The starting design is an antibody Fv that sits against a DUF2442 domain-containing protein, with light-chain loops on a hydrophobic patch and basic side chains facing nearby acidic ones.

Target: MYPSVIKVTAETDYQIVVEFDNKESGILDLKPYLTVGVFRKLADPAVFNTVKVSFDTVEWANGVDLDPEFIYDKCIKKQSGQRLEGGVSLS

Starting design: VH: QVQLVQSGAEVKKPGASVKVSCKASGYTLTKSLMHWVRQAPGQGLEWMGRIEFDNGETKYAPRLQDRVTMTRDTSTSTVYMELSSLRSEDTAVYYCARDGRRRNEFYWGQGTTVTVSS VL: DVVMTQSPLSLPVTLGQPASISCKSSQSLDNPLVYSGLHWFQQRPGQSPRRLIYKYSKRASGVPDRFSGSGSGTDFTLKISRVEAEDVGVYYCMQLVLLPFTFGQGTRLEIK

Backbone model:
């Protein structure tokens, strides 16, 4: 069974930072999906920034949610000492 | 087995309030979304709202949001729905439903008949 | 609000024959990434509803394989491959994609 999301933060450029109950964390880039179905509604930053943890996943204020398996499978995981903002590992 | 047991039938006058309870048996309600749905006599189903059990966060149908309040009691695994300023058109069977999400479970209570008459 | 429209509203069926129920939404419900999606419920006479289908086409636990769901966009279908006497009741589609969540008006299935 995939880990549950326990924390989410909206970041710039349609990314979300997520933390899982297995102590992993990562970044999910949602830009590729903003033209798909009901996900188009998230292209409005005022809507995108409403993301909150709901149960074991995330949900926006309009009711749009994500499959937690998708979040875990597609997010870029952080490792100890790694910087995702273009820094080098272990610094 | 999961059971959702709701409080008994109610008869109310217009203008009164009603509070219906829904208690889980054999399960904890942690990590559950609890929906409330009503069904007027001979009519279809109407979604009233939901409450997230763990944190008490609610979302209400806009038609009802001024009159409905949903709460929960974590110590008794119980959720409540209160509807105020009752009208005759609020006569219905009121259901709670557990949305278990990752368990792919969706269970309904037995229903509570609320009759609003003068 | 997303309006869900079912057809037919009354469905008399001969035992052993197939049945098909349509549910149309007032706007697209496509979201391949969504957790909840579109559900189908059965309400037998005098009983609470029970879930048949979740996430558009996935059969709920304990539901016979003669029930199937399909569809995308605005058009969704529940099929029963061979109707049995126990299938009498009212069938509802429900969208759990956009708040507020909404049901179709129901389809009454009867054995003729």
């Amino acid at each position: 069974m995939y880990p549950s999301v326990i924390k989410v933060t909206a970041e710039t450029d349609y990314q979300i930072v997520v933390e899982f109950d297995n102590k992993e964390s990562g970044i999910l880039d949602l830009k590729p999906y903003l033209t798909v179905g009901v996900f188009r509604k998230l292209a409005d930053p005022a809507v995108f920034n409403t993301v909150k943890v709901s149960f074991d996943t995330v949900e926006w204020a309009n009711g749009v949610d994500l499959d937690p398996e998708f979040i875990y499978d597609k997010c870029i995981k952080k490792q100890s000492g790694q910087r995702l903002e273009g820094g080098v590992s272990l610094s | 087995q999961v059971q959702l047991v709701q409080s008994g039938a109610e008869v109310k006058k217009p203008g009164a309030s009603v509070k219906v309870s829904c208690k889980a048996s054999g399960y904890t309600l942690t990590k559950s979304l609890m929906h409330w749905v009503r069904q007027a006599p001979g009519q279809g189903l109407e979604w009233m709202g939901r409450i997230e059990f763990d944190n008490g966060e609610t979302k209400y149908a806009p038609r009802l949001q001024d009159r409905v309040t949903m709460t929960r009691d974590t110590s008794t695994s119980t959720v409540y729905m209160e509807l105020s300023s009752l009208r005759s058109e609020d006569t219905a069977v009121y259901y709670c439903a557990r949305d278990g999400r990752r368990r792919n479970e969706f269970y309904w209570g037995q229903g509570t008949t609320v009759t609003v008459s003068s | 609000d997303v309006v869900m429209t079912q057809s037919p509203l009354s469905l008399p069926v001969t035992l052993g024959q197939p049945a098909s129920i349509s549910c149309k939404s007032s706007q697209s419900l496509d979201n391949p990434l969504v957790y909840s999606g579109l559900h189908w419920f059965q309400q037998r006479p005098g009983q609470s509803p029970r879930r048949l289908i979740y996430k558009y086409s996935k059969r709920a636990s304990g539901v016979p394989d003669r029930f199937s769901g399909s569809g995308s966009g605005t058009d969704f279908t529940l099929k029963i491959s061979r109707v049995e006497a126990e299938d009498v009741g009212v069938y509802y589609c429900m969208q759990l994609v956009l708040l507020p969540f909404t049901f179709g008006q129901g389809t009454r299935l009867e054995i003729k």

All structures and binding effects here are computed, not measured. Binder residues are marked HC (heavy chain) or LC (light chain) and numbered sequentially along each chain; unmarked residues are the target's.

LC L33 nestles among Y33, F39, L66 and F70, while LC V97 and LC L98 cover V38. Salt bridges join HC R50 to E59, HC R101 to D65, HC R102 to D56 and LC K55 to D67.

Following HC R101I/R102S with LC S36T, predicted affinity decreases relative to the start. HC I101 still touches F55 but cannot pair with D65, and HC S102 gives up M1, Y2, S4 and D56. LC T36 keeps the hydrogen bond to D65, so the missing arginines are the likelier cause. The start remains the current lead.

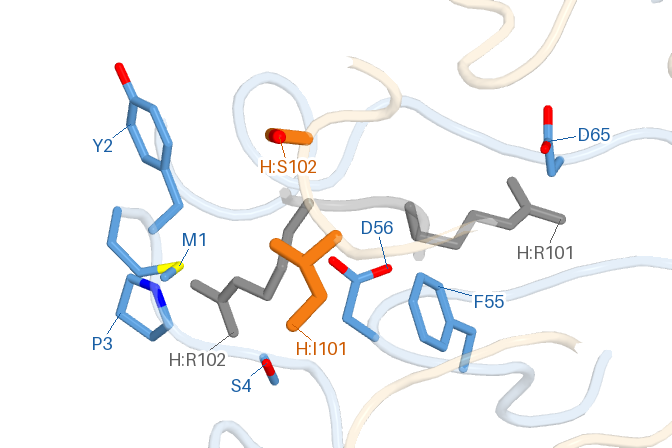
HC R101I/R102S near target S4, F55, D56 and D65, with old side chains gray, new ones orange and target residues blue. Here and below, any dashes link polar atoms that lie close in one sampled model; some don't hold up in repeat predictions, and the text doesn't count them.

For HC K31M/R50S/R101W, the computed result is a large loss of binding. The mutations remove the arginines that pair with E59 and D65, along with a lysine that only grazes F55. The candidate cannot be placed reliably, so its new contacts are unknown.

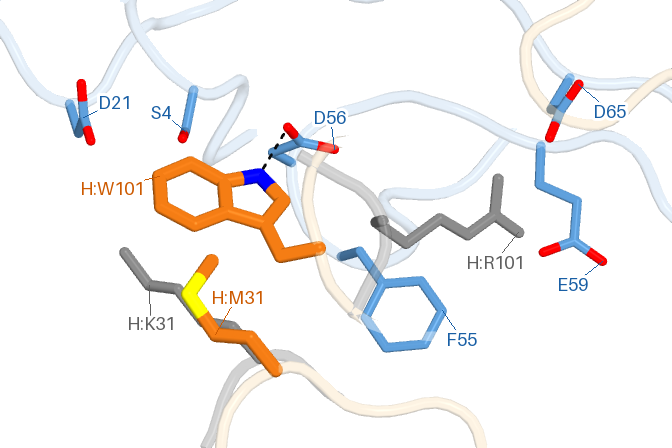
HC K31M/R101W with target F55, D56, E59 and D65.

HC R102K with LC L33I/V97L is predicted to weaken binding greatly. The original residues engage D56 and S4, the pocket around F39, and V38, respectively. No dependable arrangement of the complex emerges, and the blame cannot be assigned to one mutation.

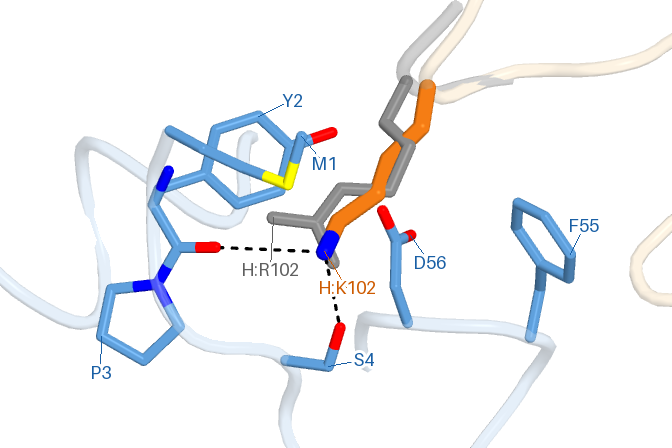
HC R102K with target M1, Y2, S4 and D56.

Candidate LC K55Y behaves in the model as a compromised binder. Lysine forms a salt bridge with D67, whereas tyrosine finds no lasting contact, suggesting that this position needs its positive charge.

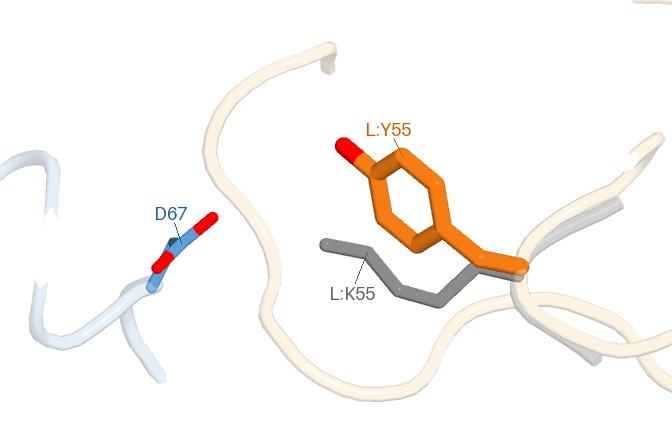
LC K55Y beside target D67.

After LC D30L/L98E, predicted affinity increases. LC E98 keeps the contacts with V38 and K41, reaches V64 and adds a salt bridge to K41. LC L30 lies against V36 and F39, and its former backbone hydrogen bond to V38 passes to LC S28. Charge pairing and hydrophobic burial may both contribute, and this candidate becomes the current lead.

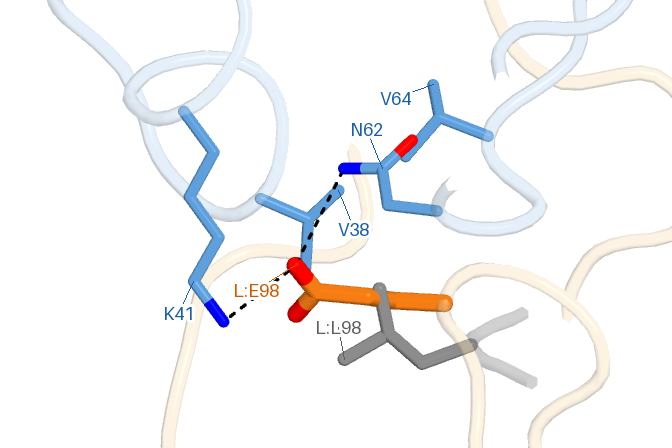
LC L98E among target V38, K41, N62 and V64.

Modelled binding of HC R101S/R102H shows a loss relative to the current lead. Serine abandons F55 and the salt bridges to E59 and D65, while histidine merely brushes D56. HC R103 takes over the pairing with D65, apparently without making up the difference.

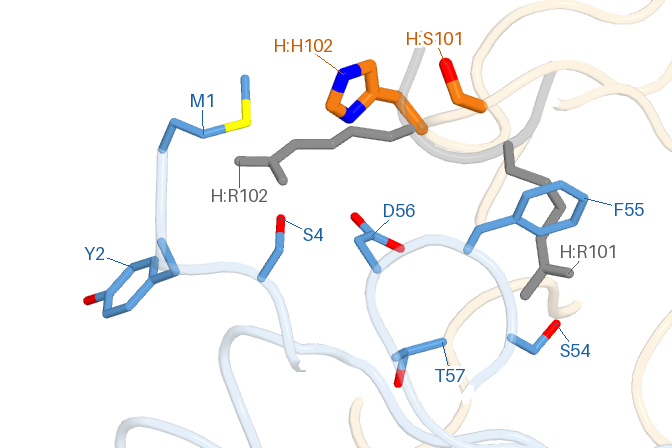
HC R101S/R102H near target Y2, S4, F55 and D56.

LC Y35R is predicted to strengthen binding. Tyrosine's hydrogen bond to D56 becomes a salt bridge, and contact with D65 and P68 persists. A cation seems to suit these acidic surroundings well enough to outweigh the ring's lost contact with T57 and D67. The mutation is carried forward.

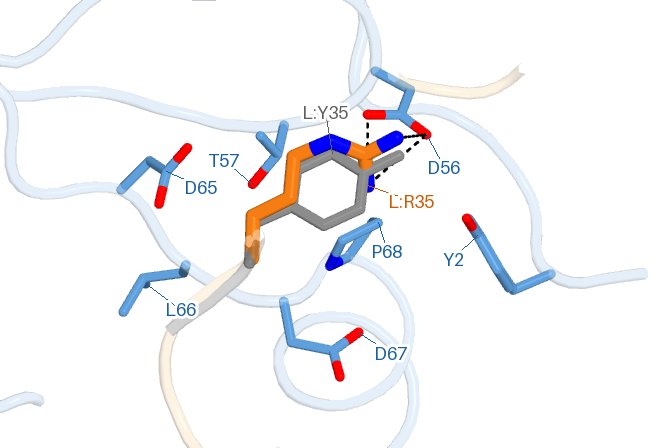
LC Y35R among target D56, T57, D65, D67 and P68.

The candidate combining HC E52V/R101M with LC S36E is modelled as a severely compromised binder. HC V52 nearly loses F55, and HC M101 retains that ring but forfeits the D65 salt bridge. LC E36, like the serine before it, scarcely reaches D65, though its negative charge is probably unwelcome there.

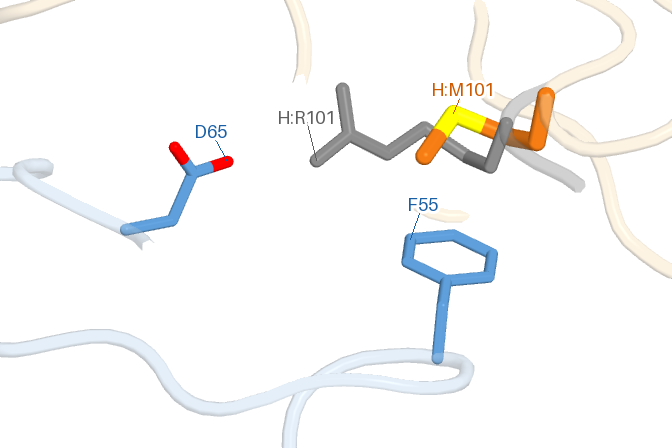
HC R101M beside target F55 and D65.

With HC K31D/E52N and LC L33I, computed affinity increases. LC I33 keeps Y33, F70 and the backbone bond to D67, and adds F39 and L66, which leucine no longer reaches in the current lead. HC D31 stays marginal and HC N52 stays against F55, while HC R102 loses its D56 salt bridge. Better pocket filling is a plausible explanation, but no mutation is tested alone. All three are carried forward.

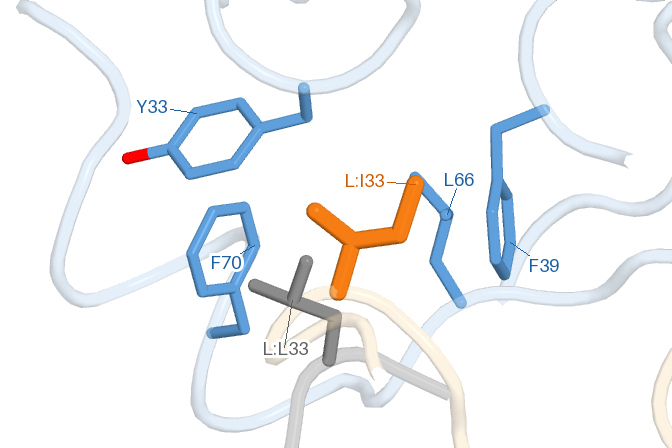
LC L33I among target Y33, F39, L66 and F70.

For LC N31A, the predicted result is a loss of binding. Asparagine hydrogen-bonds to the backbone of Y33 and leans on F39; alanine does neither. LC L30 settles against V36 and F39, which seems insufficient compensation.

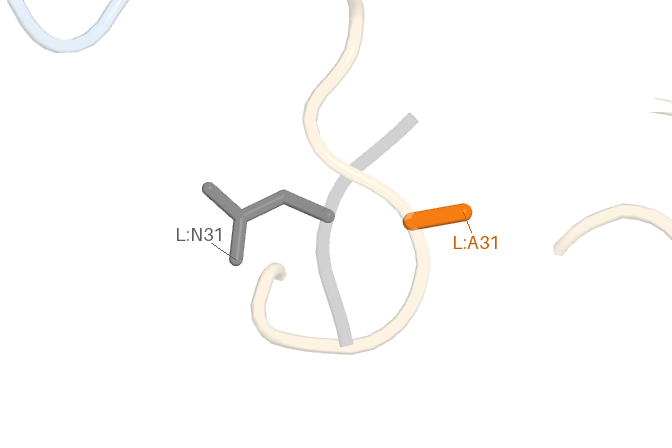
LC N31A, with the old binder laid onto the new pose and no target residue close enough to draw.

HC R102A is predicted to weaken binding. Alanine still touches D56 but cannot hydrogen-bond to S4. Even without its salt bridge, the arginine appears useful for its polar reach, and perhaps its charge.

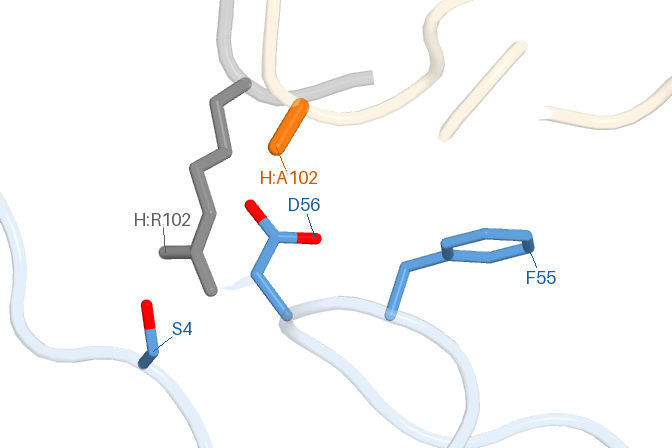
HC R102A near target S4, F55 and D56.

Candidate LC V97L behaves in the calculation as a poorer binder. The backbone bond to V64 survives, but the side chain shifts from F39 to V38. The shorter, β-branched valine may simply fit better beside F39.

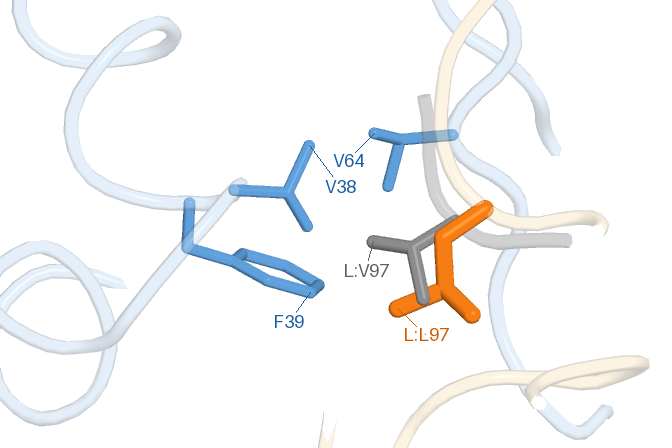
LC V97L among target V38, F39 and V64.

Following HC D31I with LC E98Y, predicted affinity decreases sharply. The heavy-chain position only skims F55 before and after. LC Y98 rests on G37 and V38 and hydrogen-bonds to the V38 backbone, but loses the K41 salt bridge, while LC Q27 and LC S28 release V38. The light-chain mutation is the stronger suspect.

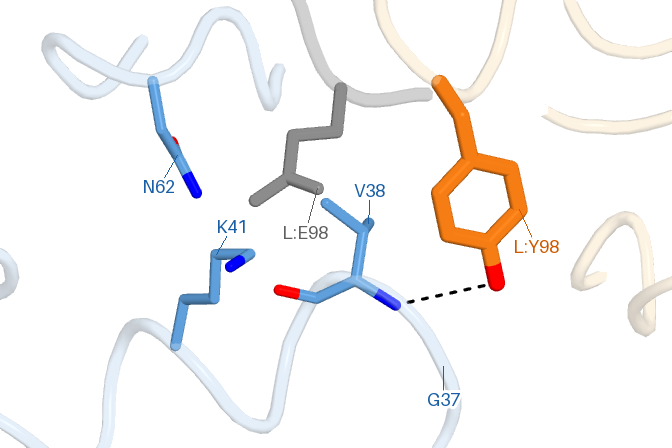
LC E98Y near target G37, V38 and K41.

Computed binding of LC E98G shows a large loss against the current lead. Glycine cannot pair with K41 and hardly meets V38, which also slips away from LC Q27, LC S28 and LC L29. This isolated mutation suggests that the glutamate both matches a charge and steadies the neighbouring loop on the target.

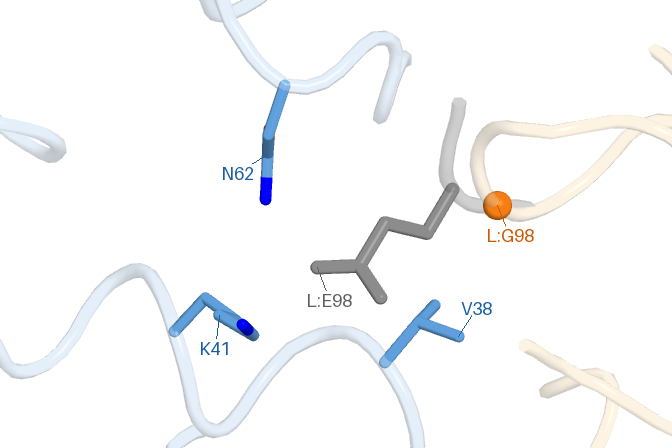
LC E98G near target V38, K41 and N62.

The reversion LC R35Y is predicted to weaken binding greatly. Tyrosine spreads over T57, L66, D67 and P68, but offers D56 a hydrogen bond in place of a salt bridge. As in the forward mutation, charge appears to matter more than the ring's contacts.

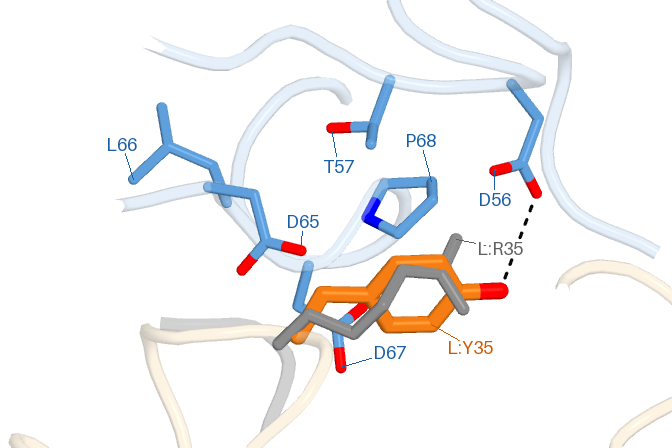
LC R35Y among target D56, T57, L66, D67 and P68.

The best design carries HC K31D/E52N and LC D30L/L33I/Y35R/L98E. It is predicted to bind far better than the start, with a confidently modelled interface.

Final design: VH: QVQLVQSGAEVKKPGASVKVSCKASGYTLTDSLMHWVRQAPGQGLEWMGRINFDNGETKYAPRLQDRVTMTRDTSTSTVYMELSSLRSEDTAVYYCARDGRRRNEFYWGQGTTVTVSS VL: DVVMTQSPLSLPVTLGQPASISCKSSQSLLNPIVRSGLHWFQQRPGQSPRRLIYKYSKRASGVPDRFSGSGSGTDFTLKISRVEAEDVGVYYCMQLVELPFTFGQGTRLEIK

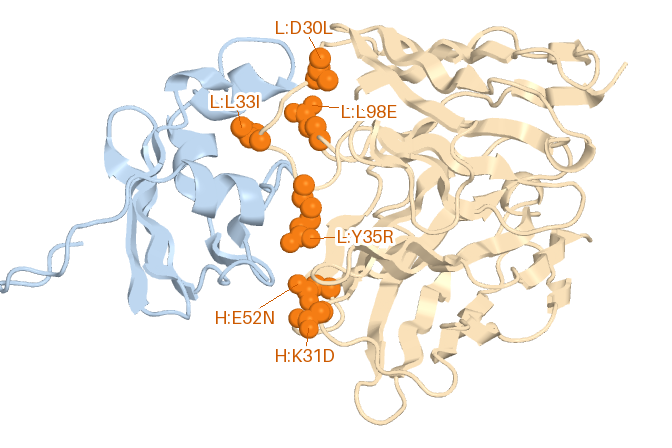
The final complex, with the target pale blue, the binder pale orange and side chains that differ from the start as orange spheres.

Against this target, the predictions favor matched charges around a closely fitted hydrophobic patch. The acidic surface calls for LC R35 at D56, LC K55 at D67 and HC R102 beside D56 and S4. HC R101 at D65 and HC R50 at E59 also appear worth keeping, although they are changed only in combinations. Target K41 calls for the opposite charge, supplied by LC E98.

Around Y33, F39, L66 and F70, the favored design uses the branched hydrophobic side chains of LC I33 and LC V97, with the amide of LC N31 bonding to the target backbone. The predictions argue against neutralizing the interface cations, trading salt bridges for aromatic rings, shortening LC N31 or LC E98, and enlarging LC V97.